# Recognition of a bacterial DUF4254 domain-containing protein by a nanobody

The starting design is a nanobody of 118 residues, set against a mostly helical surface of a bacterial DUF4254 domain-containing protein. All structures and outcomes described here are computed predictions, not laboratory measurements.

Target sequence: MEKTRRIELIQRSLGLRHKLKVHESSKLPDSHEELAVMLIAKWELEDELHAIEQMLAQSRHDNVQKKRQEMESSKGPLKKKKKV

Starting binder sequence: QVQLVESGGGLVQPGGSLRLSCAASGFTVKDSLMTWVRQAPGKGPEWIAVIYEAGNIWRTDSTKGRFTISRDNAKNTLYLQMTSLKPEDTALYYCAKIDLEGGLSYYRGPGTQVTVSS

Here is the predicted structure of the unmutated complex.
Amino acid sequence: MEKTRRIELIQRSLGLRHKLKVHESSKLPDSHEELAVMLIAKWELEDELHAIEQMLAQSRHDNVQKKRQEMESSKGPLKKKKKV
Amino acid sequence: QVQLVESGGGLVQPGGSLRLSCAASGFTVKDSLMTWVRQAPGKGPEWIAVIYEAGNIWRTDSTKGRFTISRDNAKNTLYLQMTSLKPEDTALYYCAKIDLEGGLSYYRGPGTQVTVSS
Repeated sequence: MEKTRRIELIQRSLGLRHKLKVHESSKLPDSHEELAVMLIAKWELEDELHAIEQMLAQSRHDNVQKKRQEMESSKGPLKKKKKV
Repeated sequence: QVQLVESGGGLVQPGGSLRLSCAASGFTVKDSLMTWVRQAPGKGPEWIAVIYEAGNIWRTDSTKGRFTISRDNAKNTLYLQMTSLKPEDTALYYCAKIDLEGGLSYYRGPGTQVTVSS
């Protein structure tokens, strides 16, 4: 995943976490219809947040494997040759 | 810890019937506000039925009385009886526990797929 896109997803996830905190502080409605609106709104925010977090977790996993491969290819032989 | 597992979904023909089950653990269904929510592909979630602690129910008008929420407190299980199924009922159906103390929160299962098709 490109670095700019990763930063955008992190920023969006933080915004969604803020909206969820505001939603948790909201006054409970007296009517079933208003409660349904609140439930549905929270449900959609949590689904979007979860999807973003899964994309970021996959990107982190891919980056760790890429760094491990780069370290193995450059760390061993190059360091031994420079010792000479 | 709260866990909910839905079952009983599947492929069914129009006009058919299904009963969805929701096995609950980590809390008592009788003492809880329990609900069913469905979400069709590419659409927002729809709150379709609620059973309150006292046993009274609410149902969305959109299903026109074809779906009935119920519970078996001895089995700690929530049900959704679905009849006269239509292709528009095709969705992922979620069981959820609603908590209204300190604001609105919920716990939900992974859902069970209902597909109504010829």

Residues are numbered sequentially along each chain, not by an antibody scheme. The binder uses its framework as well as its CDR loops. Framework residues V37, P45, Y94 and R108 gather around target W43, and R108 forms a salt bridge with target D47. Binder W47 lies across target H32, L35, A36 and L39, while V50, Y52 and W58 of CDR2 meet target H32. From CDR3, I98, L100, L104 and Y106 cover a nonpolar stretch formed by target L28, L35, M38 and L39, with hydrogen bonds to target K42 and E46.

1. Relative to the starting design, Y52F is predicted to make the nanobody a poorer binder. In CDR2, Y52 forms a hydrogen bond with target H32. Phenylalanine keeps the ring but lacks the hydroxyl, and the variant has no reliable placement on the target, which suggests that the polar group matters in this setting.

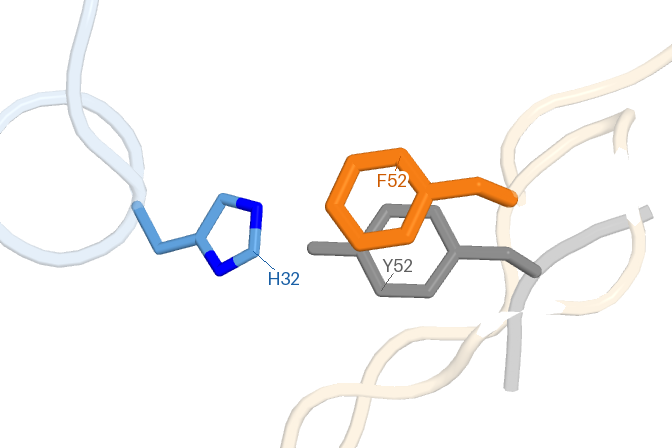
Y52F beside target H32, with the old side chain in gray, the new one in orange and the target residue in blue. The close-ups each come from a single predicted structure, whose polar contacts are dashed; the text goes by what most predictions agree on, which may be fewer bonds.

2. Following L104K, predicted binding is reduced. L104 of CDR3 rests against target L35, M38 and L39, and its backbone hydrogen-bonds to target K42. No dependable complex emerges with lysine, probably because a charge is costly to bury among nonpolar side chains.

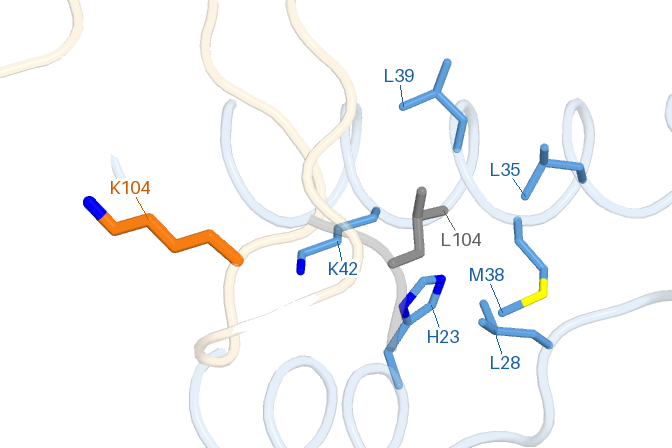
L104K laid onto the earlier pose, near target L35, M38, L39 and K42.

3. The computed effect of I98D is unfavorable for binding. I98 of CDR3 makes a hydrophobic contact with target L39, and the aspartate variant cannot be placed with confidence. A leucine offers a carboxylate nothing to replace lost water, a likely source of the penalty.

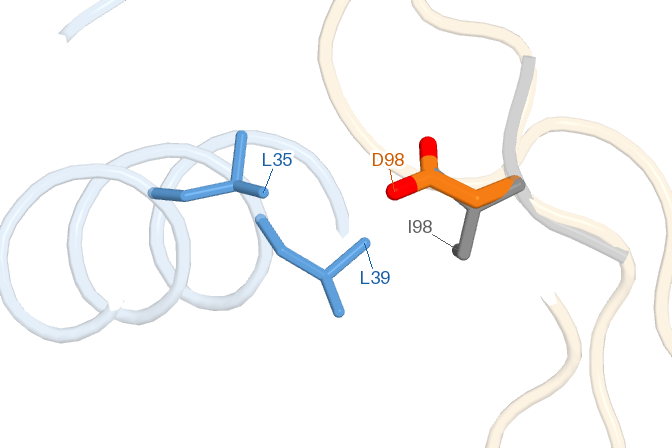
I98D laid onto the earlier pose, near target L35 and L39.

4. With Y52R/Y106T, modelled target engagement falls below that of the starting design. Besides the hydrogen bond from Y52 to target H32, the pair removes the Y106 side chain, which spans target L39, K42, W43 and E46 and hydrogen-bonds to E46. Threonine seems too short to do the same, but the new contacts are uncertain and either substitution may be responsible.

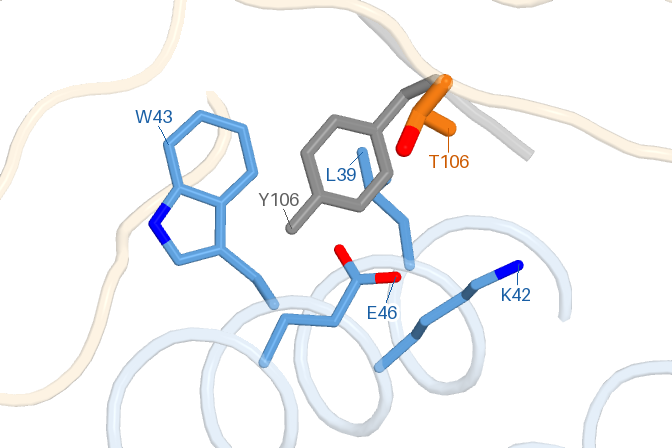
Y106T laid onto the earlier pose, near target L39, K42, W43 and E46.

5. The Y52L/L100I variant is expected to bind less strongly than the starting design. Leucine at 52 has no side-chain group to hydrogen-bond with target H32, and isoleucine shifts the branch point where binder L100 meets target L28 and L35. The variant has no well-defined pose, and the two effects cannot be separated.

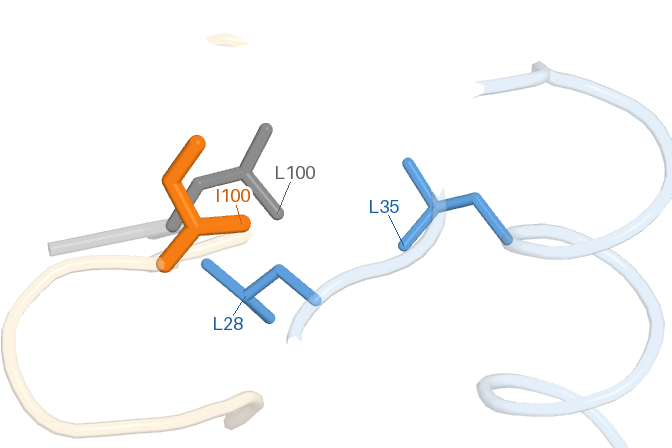
L100I with target L28 and L35.

6. Compared with the starting design, I98A gives a poorer predicted binder. Alanine trims to a methyl group the side chain that touches target L39, and the placement becomes unreliable. Taken with the aspartate result, this suggests a need for nonpolar bulk at 98.

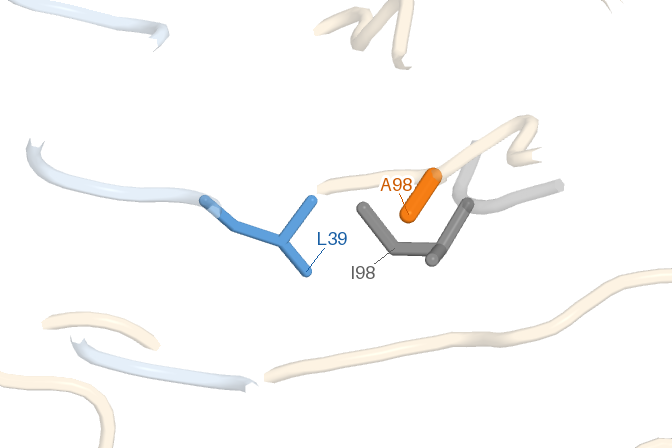
I98A with target L39.

7. Following L33I/S105Q, predicted binding is greatly enhanced. S105 of CDR3 only grazes target K42, whereas the longer glutamine forms a hydrogen bond with it. Binder position 33, in CDR1, makes no steady target contact before or after. Elsewhere in the binder, W58 gains a hydrogen bond to target H32, I98 moves from target L39 to L35, L100 moves from target L28 to P29, and L104 leaves target L35. The new bond at 105 plausibly helps, but L33I could also act indirectly. Both substitutions are carried forward.

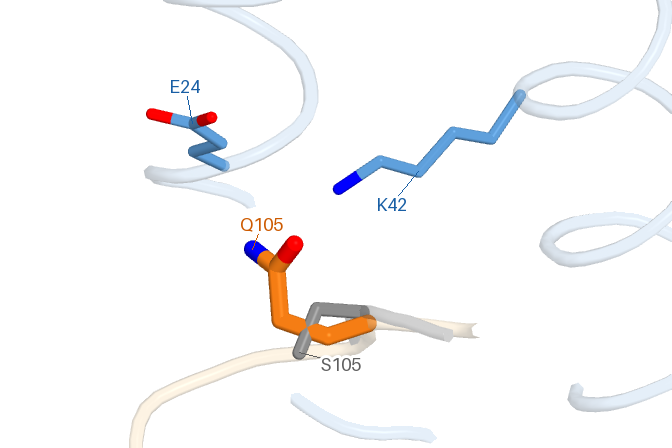
S105Q with target E24 and K42.

8. The computed effect of V50L/L100V is strongly unfavorable for binding. In the best design so far, V50 lies just at the edge of target H32, and L100 rests on target P29. The larger residue at 50 may crowd its neighbors and the shorter one at 100 may fall out of reach, but there is no trustworthy pose to confirm either reading.

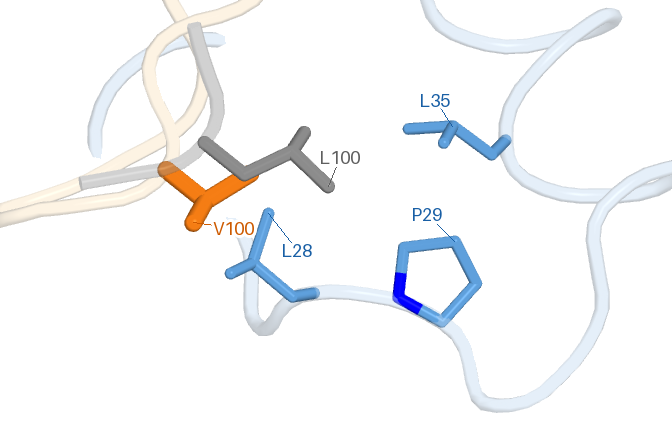
L100V with target L28, P29 and L35.

9. With I98Q/L104F, modelled engagement drops far below that of the best design so far. Binder I98 touches target L35, and binder L104 fits against target H23, M38 and L39. The variant's contacts are unresolved. A polar amide at 98 or a broad, rigid ring at 104 could each disturb this largely nonpolar fit.

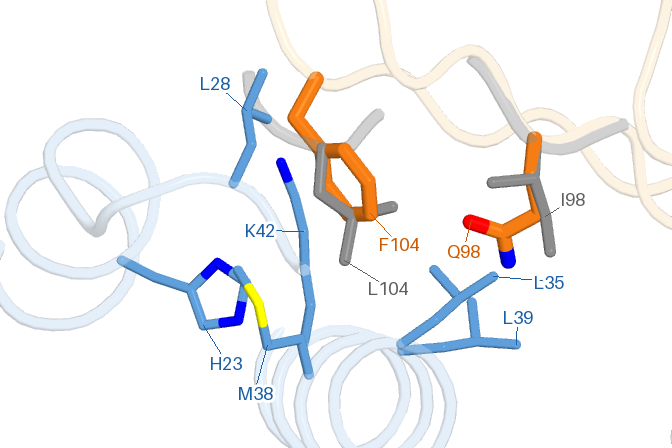
I98Q/L104F laid onto the earlier pose, near target H23, L35, M38, L39 and K42.

10. The V50H variant is expected to bind much less strongly than the best design so far. Although V50 only brushes target H32, histidine here leaves no credible placement. So light a contact does not explain the size of the loss; the position may have little room for a larger, polar ring.

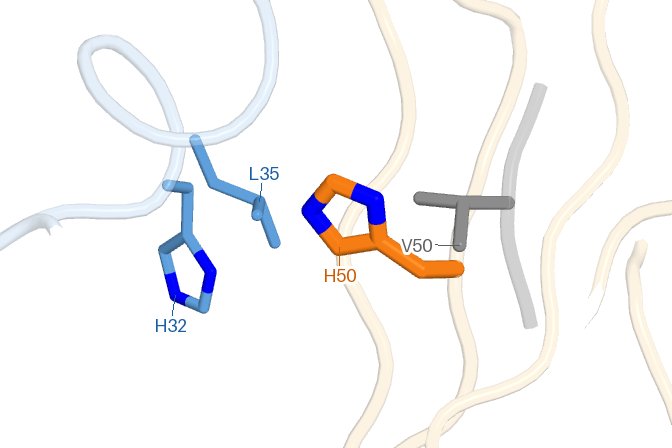
V50H with target H32 and L35.

11. Relative to the best design so far, G103S is predicted to make a better binder. G103 of CDR3 scarcely reaches target L28, while serine settles against target E24. A small polar side chain suits an acidic neighbor, and replacing glycine may also steady the loop. G103S is retained.

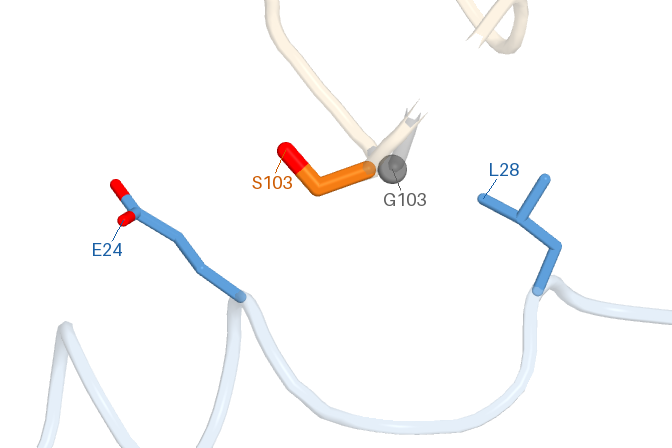
G103S with target E24 and L28.

12. Following S103A/L104E, predicted binding is sharply reduced. Alanine removes the hydroxyl from the residue facing target E24, and glutamate introduces a charge where L104 meets target H23, M38 and L39. No reliable complex results. As with lysine, charge at 104 is a likely cause, although S103A may contribute.

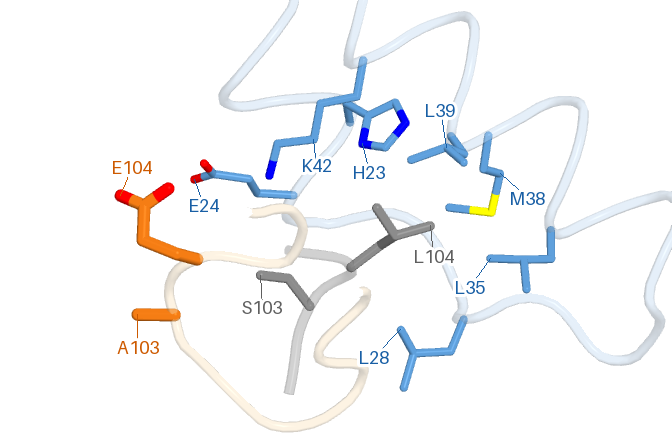
S103A/L104E laid onto the earlier pose, near target H23, E24, M38, L39 and K42.

13. The computed effect of L100M/L104P is highly unfavorable for binding. Methionine replaces the leucine on target P29 with a more flexible chain. Proline removes the leucine on target H23, M38 and L39, and constrains a backbone that hydrogen-bonds to target K42. Loop distortion is plausible, but the pose is uncertain and neither substitution is tested alone.

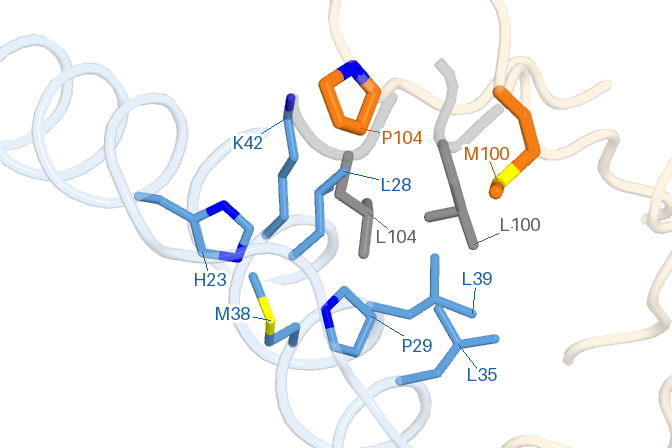
L100M/L104P laid onto the earlier pose, near target H23, P29, M38, L39 and K42.

14. With W58Y, modelled engagement improves on the best design so far. Tyrosine keeps an aromatic contact with target H32, though without the hydrogen bond made by tryptophan. Binder Y52 now lies against H32 as well, and binder V37 reaches target I40, while binder W47 loses contact with target H32, L35 and L39. The smaller ring may let this face of the nanobody seat more comfortably. W58Y is carried forward.

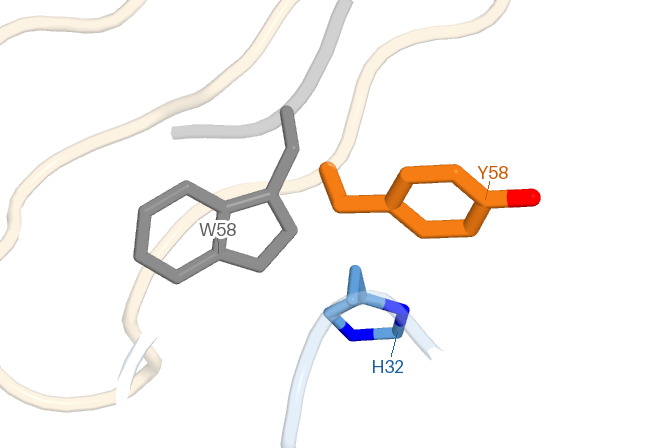
W58Y with target H32.

15. The Y58Q variant is expected to bind far less strongly than the best design so far. Glutamine removes the ring that lies on target H32, and the binder can no longer be placed reliably. Since both tryptophan and tyrosine support a complex, an aromatic face appears more important here than hydrogen-bonding ability.

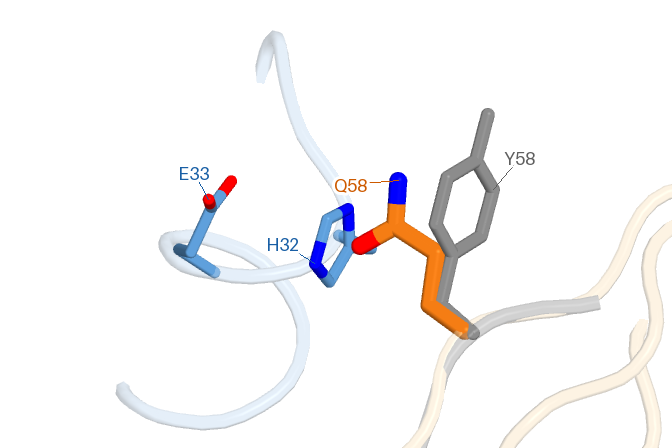
Y58Q laid onto the earlier pose, near target H32 and E33.

16. Relative to the best design so far, Q105E gives a roughly equivalent predicted binder. By this stage Q105 is only in marginal contact with target K42. Glutamate forms a salt bridge with that lysine but also approaches the negative charge of target E24, so attraction and repulsion may cancel. Glutamine stays.

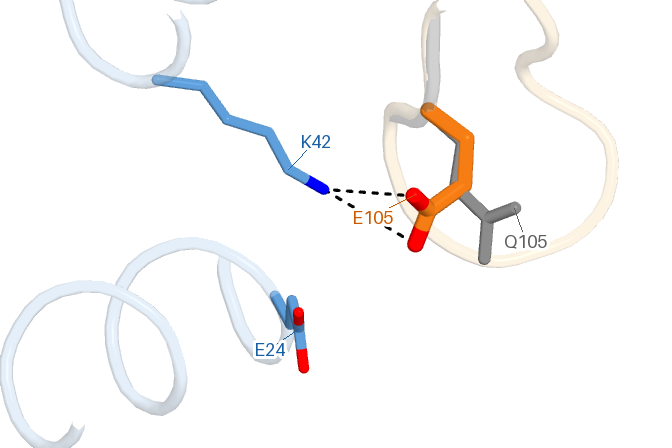
Q105E with target E24 and K42.

17. Following L100F/Y106S, predicted binding is greatly reduced. Phenylalanine keeps the contacts of L100 with target L28 and P29 and adds target K27 and L35. Serine hydrogen-bonds to target W43 but gives up the tyrosine's broad cover of target L39, K42, W43 and E46, along with its bond to E46. Binder L104 loses target L39 and its backbone bond to K42, although binder W47 regains target H32 and binder R108 pairs with target E46. Loss of the ring at 106 probably outweighs the gains, but the pair does not isolate it.

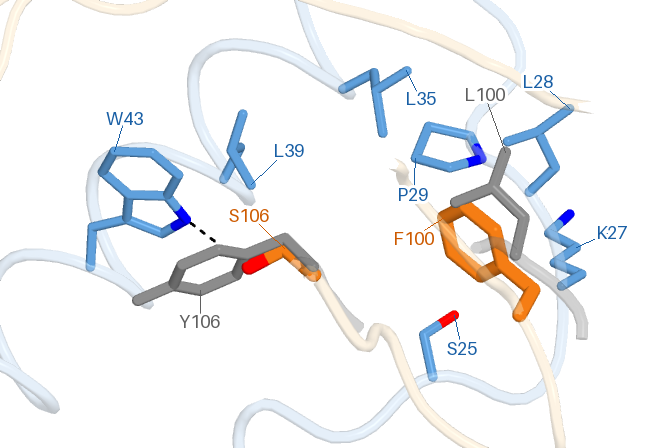
L100F/Y106S with target K27, L28, P29, L35, L39 and W43.

18. The computed effect of G102L is about neutral for binding. Glycine and leucine alike only skim target L28 from this CDR3 position, so the added nonpolar bulk apparently finds nothing to bury. Glycine is kept.

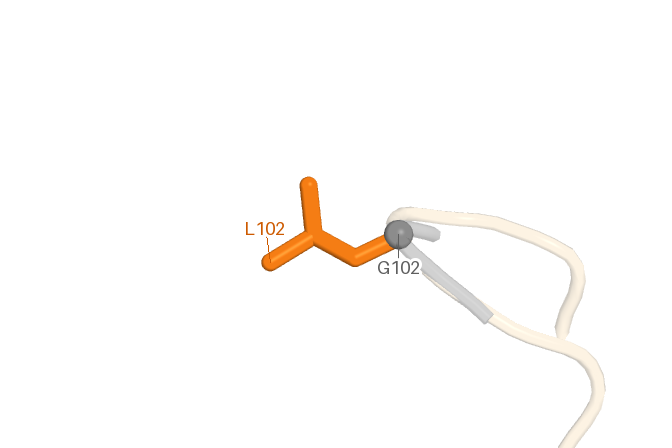
G102L, with no target residue close enough to be drawn.

The best design overall is the product of variant 14 and carries L33I/W58Y/G103S/S105Q. It is predicted to bind far better than the starting design, and its interface is modelled with confidence.

Final binder sequence: QVQLVESGGGLVQPGGSLRLSCAASGFTVKDSIMTWVRQAPGKGPEWIAVIYEAGNIYRTDSTKGRFTISRDNAKNTLYLQMTSLKPEDTALYYCAKIDLEGSLQYYRGPGTQVTVSS

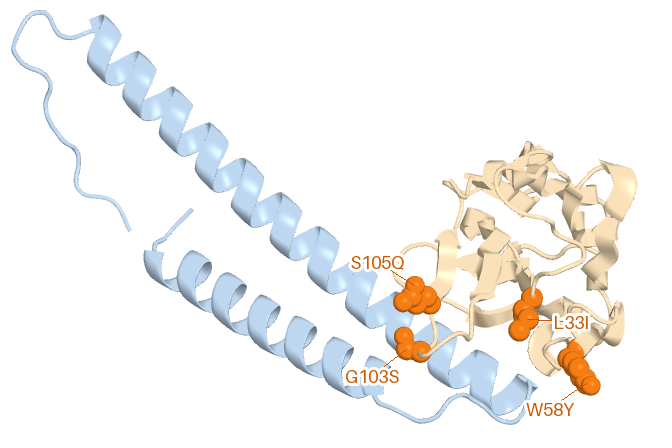
The final complex, with the target in pale blue, the binder in pale orange and the side chains that differ from the start as orange spheres.

The predictions favor a binder that covers the target's nonpolar helical face and makes polar contacts along its edges. Binder V37, P45, Y94, A96 and R108 surround target W43, with W47 on target A36 and I40 and R108 paired with target D47; none of these positions is varied. In CDR3, the favored residues are isoleucine at 98 against target L35, leucine at 100 against target L28 and P29, and leucine at 104 against target M38 and L39, its backbone bonded to K42. Tyrosine at 106 supplies a broad ring and a hydrogen bond to target E46.

Around target H32, the predictions prefer tyrosines at binder positions 52 and 58 and a compact valine at 50. Near target E24 and K42, they favor serine at 103 and glutamine or glutamate at 105, both tested only alongside I33. They disfavor charge at 98 or 104, a shortened side chain at 98, histidine at 50, and loss of the hydroxyl at 52 or the ring at 58. Paired substitutions also argue, less directly, against proline or phenylalanine at 104 and small residues at 106.